# Mutating an antibody Fv against Modifier of suppressor tRNAs

The target, Modifier of suppressor tRNAs (possibly one domain of it): MYDVKRVIEICEEAYEKVEVVDMGNYTKIKTFYTKVCFFDEPCEMVCEYIVGVMESGIVVTRFKDKRMMVFKTIEEFSYWVGA

The starting Fv: VH: EVQLQQSGAELVRAGSSVKMSCKASGYTFTDYDMNWVKQRPGQGLEWIGYIYPGNDKIKYNEKFKGKTTLTVDKSSSTAYMQLRSLTSEDSAVYFCARLSLLGFIFGFDYWGQGTTLTVSS VL: DIQMTQTTSSLSASLGDRVTISCRASQDIEDWLNWYQQKPDGTVKLLIYYADDLYSGVPSRFSGSGSGTDYSLTISNLEQEDIATYFCQQDYDVSRTFGGGTKLEIK

The site is a set of target strands carrying Tyr26, Lys28, Ile50 and Met54, bordered by loops at Met23 to Asn25 and Phe63 to Lys66. Numbering runs sequentially along each chain. All structures and outcomes here are computed, not measured. Each step mutates the best design so far, the incumbent.

## Step 1

This variant has asparagine in place of heavy-chain Asp33, tyrosine in place of heavy-chain Gly103 and tyrosine in place of light-chain Asp93. Asp33 lies against target Gly24 and Asn25, hydrogen-bonding to the latter's backbone. Gly103 and Asp93 only graze target Met68 and Met23, respectively.

The result is a predicted loss. No reliable pose emerges, and the cause cannot be assigned to one mutation.

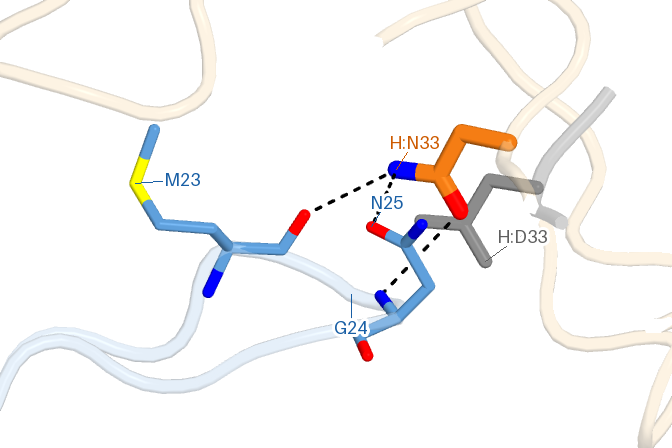
Asparagine in place of heavy-chain Asp33 near target Met23, Gly24 and Asn25, with the old side chain gray, the new orange and the target blue. Throughout, dashed lines are the polar contacts of just the one model drawn; some don't hold up in repeat predictions, and the text doesn't count them.

## Step 2

Leucine goes in place of heavy-chain Tyr52, which packs against target Asn25 and hydrogen-bonds to the Val53 backbone. Glycine goes in place of light-chain Arg96, which bonds to the target's Met23 backbone.

The pair is predicted to be about neutral, so the incumbent stays. Leucine still meets Asn25, but both hydrogen bonds vanish, suggesting neither is essential here.

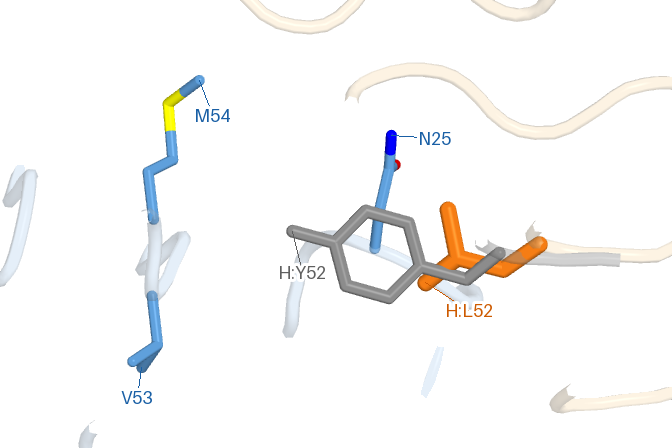
Leucine in place of heavy-chain Tyr52, with target Asn25, Val53 and Met54.

## Step 3

The only mutation is glutamine in place of heavy-chain Asp33, the residue against target Gly24 and Asn25.

It underperforms in silico and yields no dependable pose. Glutamine is longer and uncharged, and may fit poorly so close to the loop's backbone.

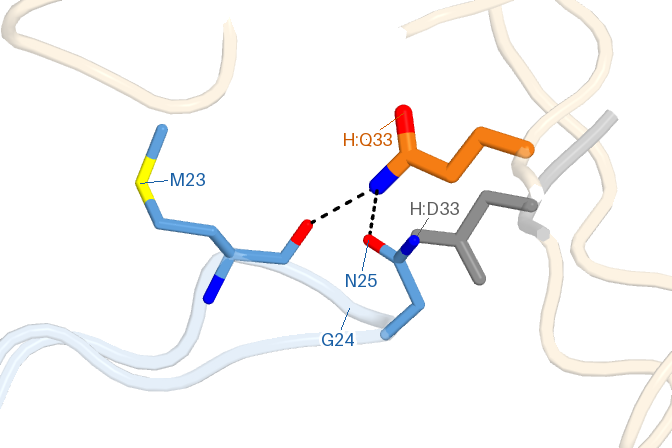
Glutamine in place of heavy-chain Asp33, with target Met23, Gly24 and Asn25.

## Step 4

Here we have isoleucine in place of heavy-chain Asp33, proline in place of heavy-chain Phe106 and tyrosine in place of light-chain Trp32. Asp33 faces the target's Asn25 loop. Both aromatics rest on target Ile50 and Phe63, and Trp32 also covers Lys28.

This is a poorer predicted binder, with no trustworthy pose. Lost hydrogen bonding or reduced hydrophobic coverage could each be responsible.

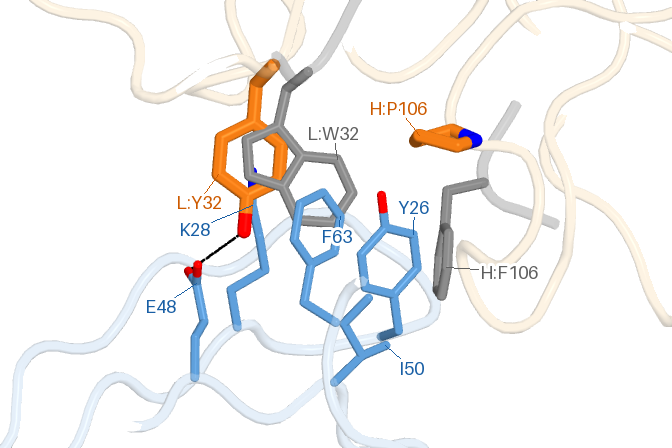
Tyrosine in place of light-chain Trp32 and proline in place of heavy-chain Phe106, with target Tyr26, Lys28, Ile50 and Phe63.

## Step 5

Next come leucine in place of heavy-chain Asp33 (at target Asn25), arginine in place of heavy-chain Ser100 (brushing target Tyr26) and arginine in place of light-chain Tyr50 (against target Phe63 and Lys64).

The combination is predicted to be deleterious. The pose is uncertain, but leucine cannot make aspartate's hydrogen bond, and arginine near Lys64 might be repelled.

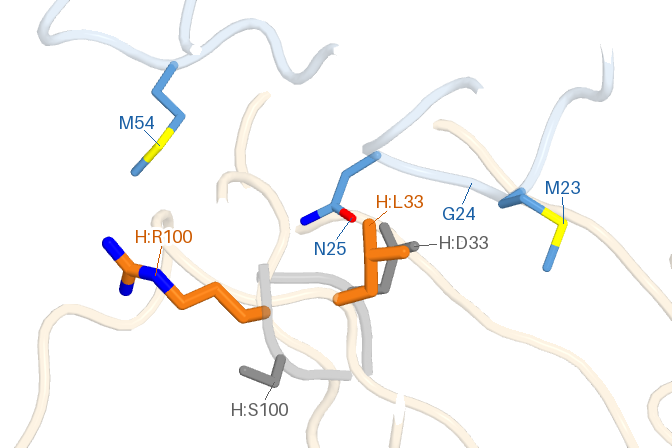
Leucine in place of heavy-chain Asp33 and arginine in place of heavy-chain Ser100, laid onto the earlier design's pose near target Gly24, Asn25 and Met54.

## Step 6

This step puts serine in place of heavy-chain Asp33, tyrosine in place of heavy-chain Gly54 and threonine in place of light-chain Ala51. Asp33 bonds to the target's Asn25 backbone, while the other two have no stable target contact.

The modelled interface improves, and all three mutations join the incumbent. Tyr54 packs against target Met1, Val53, Met54 and Glu55 and hydrogen-bonds to the Tyr2 backbone. Ser33 stays against Asn25, and Thr51 remains off the interface. The added surface from Tyr54 is the likeliest explanation, though it is not tested alone.

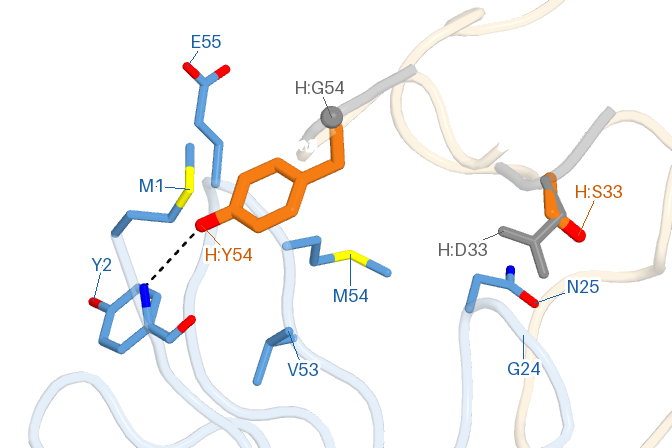
Tyrosine in place of heavy-chain Gly54 and serine in place of heavy-chain Asp33, with target Met1, Tyr2, Asn25 and Val53 to Glu55.

## Step 7

Lysine goes in place of light-chain Asp53, which starts out salt-bridged to target Lys66 but only skims it in the incumbent.

A predicted loss follows. The new lysine also skims Lys66, while heavy-chain Tyr54 loses target Tyr2 and Val53. Repulsion between the lysines may be shifting the pose.

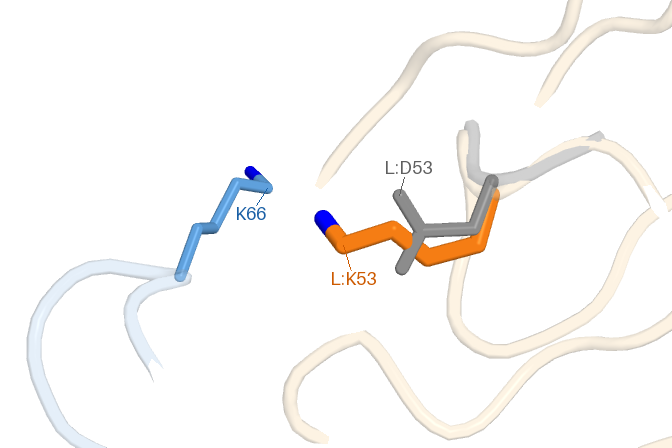
Lysine in place of light-chain Asp53 near target Lys66, with the old binder laid onto the new pose.

## Step 8

The light chain takes serine in place of Asp91, whose backbone bonds to target Lys28, and threonine in place of Asp93, which grazes target Val21 and Met23.

The predicted loss is large, and no credible pose remains. Removing two negative charges near Lys28 may be the cause.

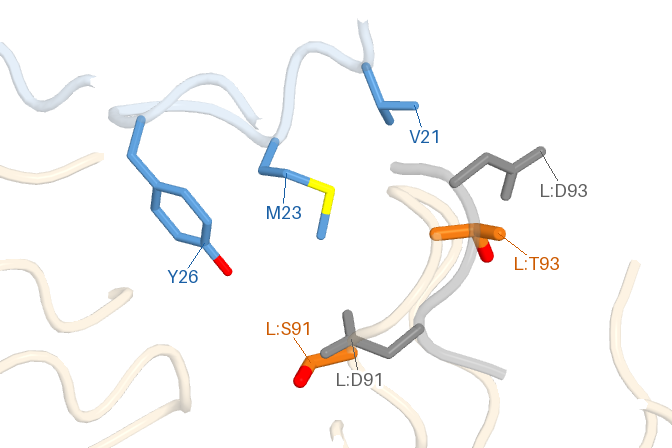
Serine in place of light-chain Asp91 and threonine in place of light-chain Asp93, with target Val21, Met23 and Tyr26.

## Step 9

The heavy chain receives isoleucine in place of Tyr52, isoleucine in place of Ser100 and lysine in place of Leu102. Tyr52 contacts target Asn25 and Val53, Ser100 brushes Asn25, and Leu102 sits on target Tyr26, Gly52 and Val59.

This is a far poorer predicted binder, without a reliable pose. Burying lysine against a largely nonpolar patch is one plausible cost.

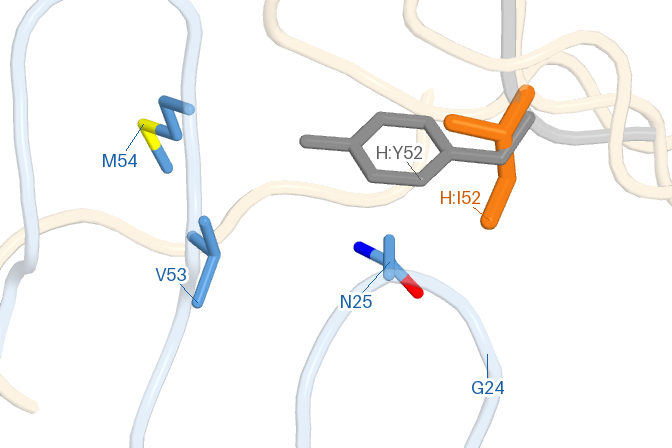
Isoleucine in place of heavy-chain Tyr52, with target Gly24, Asn25, Val53 and Met54.

## Step 10

Now tyrosine goes in place of heavy-chain Ser33, tryptophan in place of heavy-chain Tyr52 and leucine in place of light-chain Tyr50. The first two originals flank target Asn25, and the third leans on target Phe63.

The variant underperforms badly in silico. Its pose is unresolved, but enlarging both neighbours of Asn25 could crowd that loop.

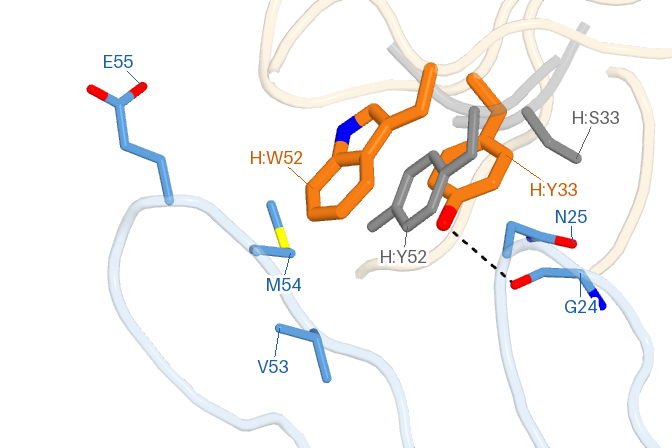
Tryptophan in place of heavy-chain Tyr52 and tyrosine in place of heavy-chain Ser33, with target Gly24, Asn25 and Val53 to Glu55.

## Step 11

The heavy chain gets alanine in place of Tyr32, which just reaches target Asn25, and leucine in place of Phe106, which lies on target Ile50 and Phe63.

Together they give a predicted gain and become the incumbent. Leu106 keeps Ile50 and trades Phe63 for Tyr26, while Ala32 remains peripheral. Heavy-chain Leu101 picks up target Tyr26 and Gly52, and the backbone bond to Asn25 passes from heavy-chain Asp31 to Leu99. Smaller side chains may let CDR-H3 settle better, though the credit cannot be divided.

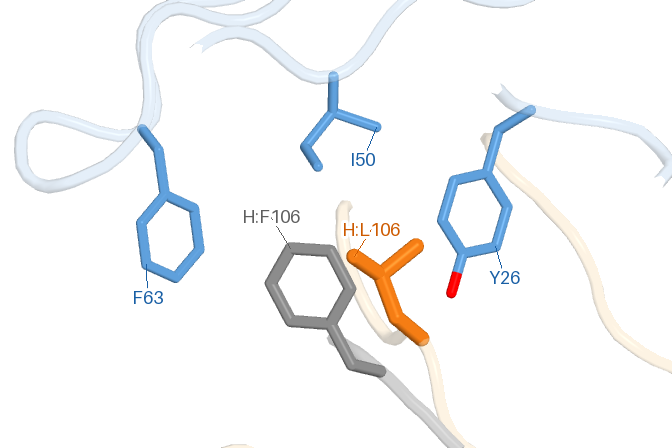
Leucine in place of heavy-chain Phe106, with target Tyr26, Ile50 and Phe63.

## Step 12

Proline goes in place of heavy-chain Leu102, now resting on target Met54 and Met68.

The modelled interface deteriorates. Proline meets target Asn25, Gly52 and Met54, but heavy-chain Ser33 and Leu99 lose their hydrogen bonds to Asn25, and Leu101 leaves Tyr26. Its rigid backbone probably reshapes CDR-H3, and new contacts farther along the loop do not compensate.

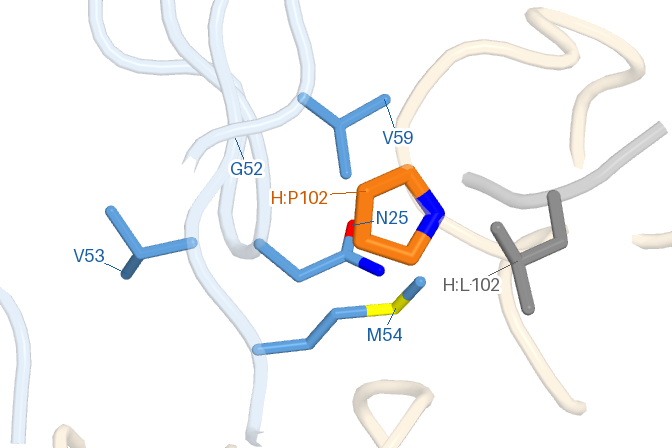
Proline in place of heavy-chain Leu102 near target Asn25, Gly52 and Met54, with the old binder laid onto the new pose.

## Step 13

The mutation is threonine in place of light-chain Asp52, which has no lasting target contact.

It is predicted to be roughly neutral and is not kept. Threonine is equally detached, which probably explains the indifference.

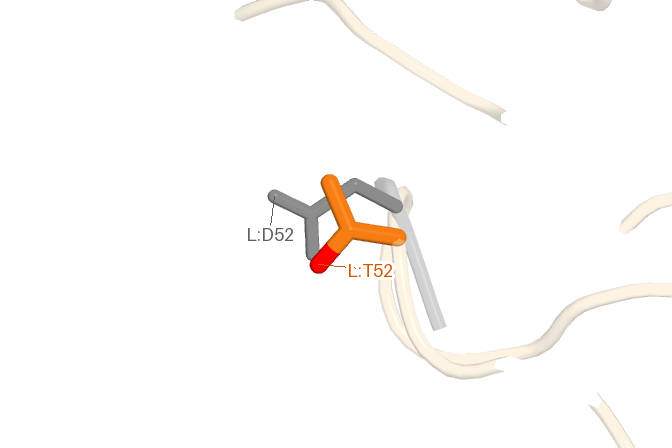
Threonine in place of light-chain Asp52, with no target residue close enough to draw.

## Step 14

Tryptophan goes in place of heavy-chain Phe104, which packs against target Thr61, Phe63 and Lys66.

The swap is predicted to be deleterious. Tryptophan retains only Thr61, so the larger ring apparently cannot sit where phenylalanine does.

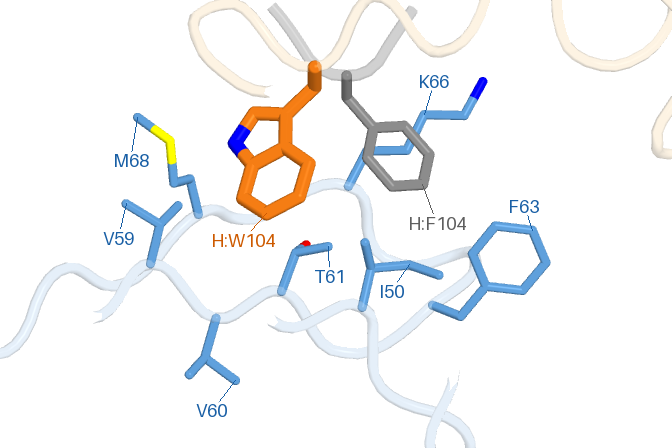
Tryptophan in place of heavy-chain Phe104, with target residues including Thr61, Phe63 and Lys66.

## Step 15

Glutamate goes in place of light-chain Asp91, whose steady contact is its backbone hydrogen bond to target Lys28.

It outperforms the incumbent in silico and is carried forward. Glu91 keeps that bond, packs against target Met23 and Tyr26, and hydrogen-bonds to Tyr26. Aspartate makes the Tyr26 bond in the starting design but has since lost it, so the extra methylene likely restores the reach.

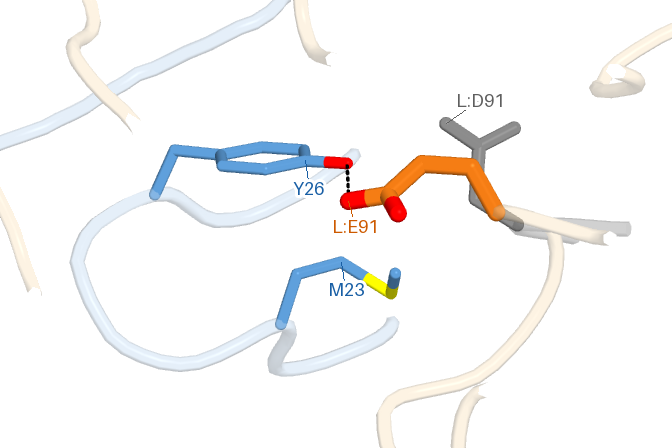
Glutamate in place of light-chain Asp91, with target Met23 and Tyr26.

## Step 16

This variant has aspartate in place of heavy-chain Ser33, phenylalanine in place of heavy-chain Leu106 and serine in place of light-chain Glu91. Ser33 hydrogen-bonds to target Asn25, Leu106 packs on target Tyr26 and Ile50, and Glu91 engages target Met23, Tyr26 and Lys28.

The modelled interface deteriorates sharply. Asp33 bonds to the Asn25 backbone and Phe106 keeps leucine's partners, but Ser91 holds only the backbone bond to Lys28. Heavy-chain Tyr54 also loses its bond to target Tyr2. Ser91 appears in step 8's large loss too, making it the main suspect, although it is never isolated.

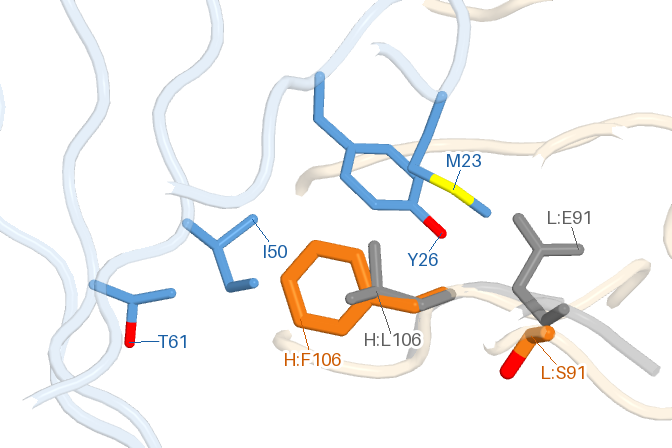
Serine in place of light-chain Glu91 and phenylalanine in place of heavy-chain Leu106, with target Met23, Tyr26, Ile50 and Thr61.

## The overall best design

The step 15 design is a far better predicted binder than the start, with a moderately confident interface. It carries heavy-chain Ala32, Ser33, Tyr54 and Leu106, plus light-chain Thr51 and Glu91.

Its sequence: VH: EVQLQQSGAELVRAGSSVKMSCKASGYTFTDASMNWVKQRPGQGLEWIGYIYPYNDKIKYNEKFKGKTTLTVDKSSSTAYMQLRSLTSEDSAVYFCARLSLLGFILGFDYWGQGTTLTVSS VL: DIQMTQTTSSLSASLGDRVTISCRASQDIEDWLNWYQQKPDGTVKLLIYYTDDLYSGVPSRFSGSGSGTDYSLTISNLEQEDIATYFCQQEYDVSRTFGGGTKLEIK

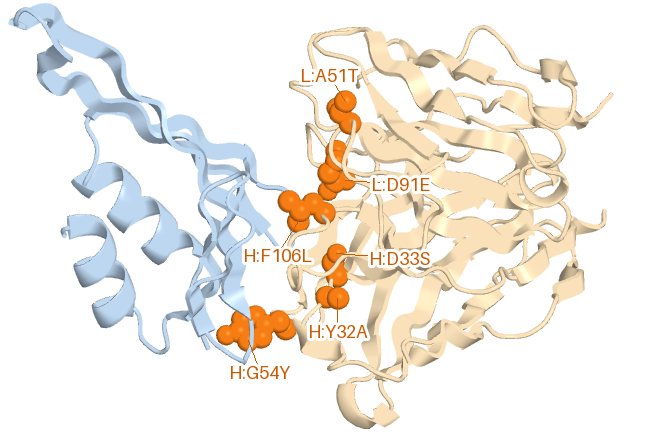
The final complex, with the target pale blue, the binder pale orange and side chains that differ from the start as orange spheres.

## What this target wants

The predictions favor hydrophobic coverage of the target's strands. Heavy-chain Leu101, Leu102, Phe104 and Leu106 spread over target Tyr26, Ile50, Met54, Val59 and Met68, while light-chain Trp32 and Tyr50 cover target Phe63. Heavy-chain Tyr54 extends the footprint to the target's N-terminus.

They also favor polar side chains of the right length: glutamate at light-chain 91 to reach target Tyr26, and serine or aspartate at heavy-chain 33 against target Asn25. Around the edge, heavy-chain Lys57 pairs with target Asp22, and light-chain Glu30 and Asp53 pair with target Lys30 and Lys66.

The models disfavor glutamine at heavy-chain 33, proline at heavy-chain 102, tryptophan at heavy-chain 104 and lysine at light-chain 53, each tested alone. With less certainty, they also argue against serine at light-chain 91 and bulky residues at heavy-chain 33.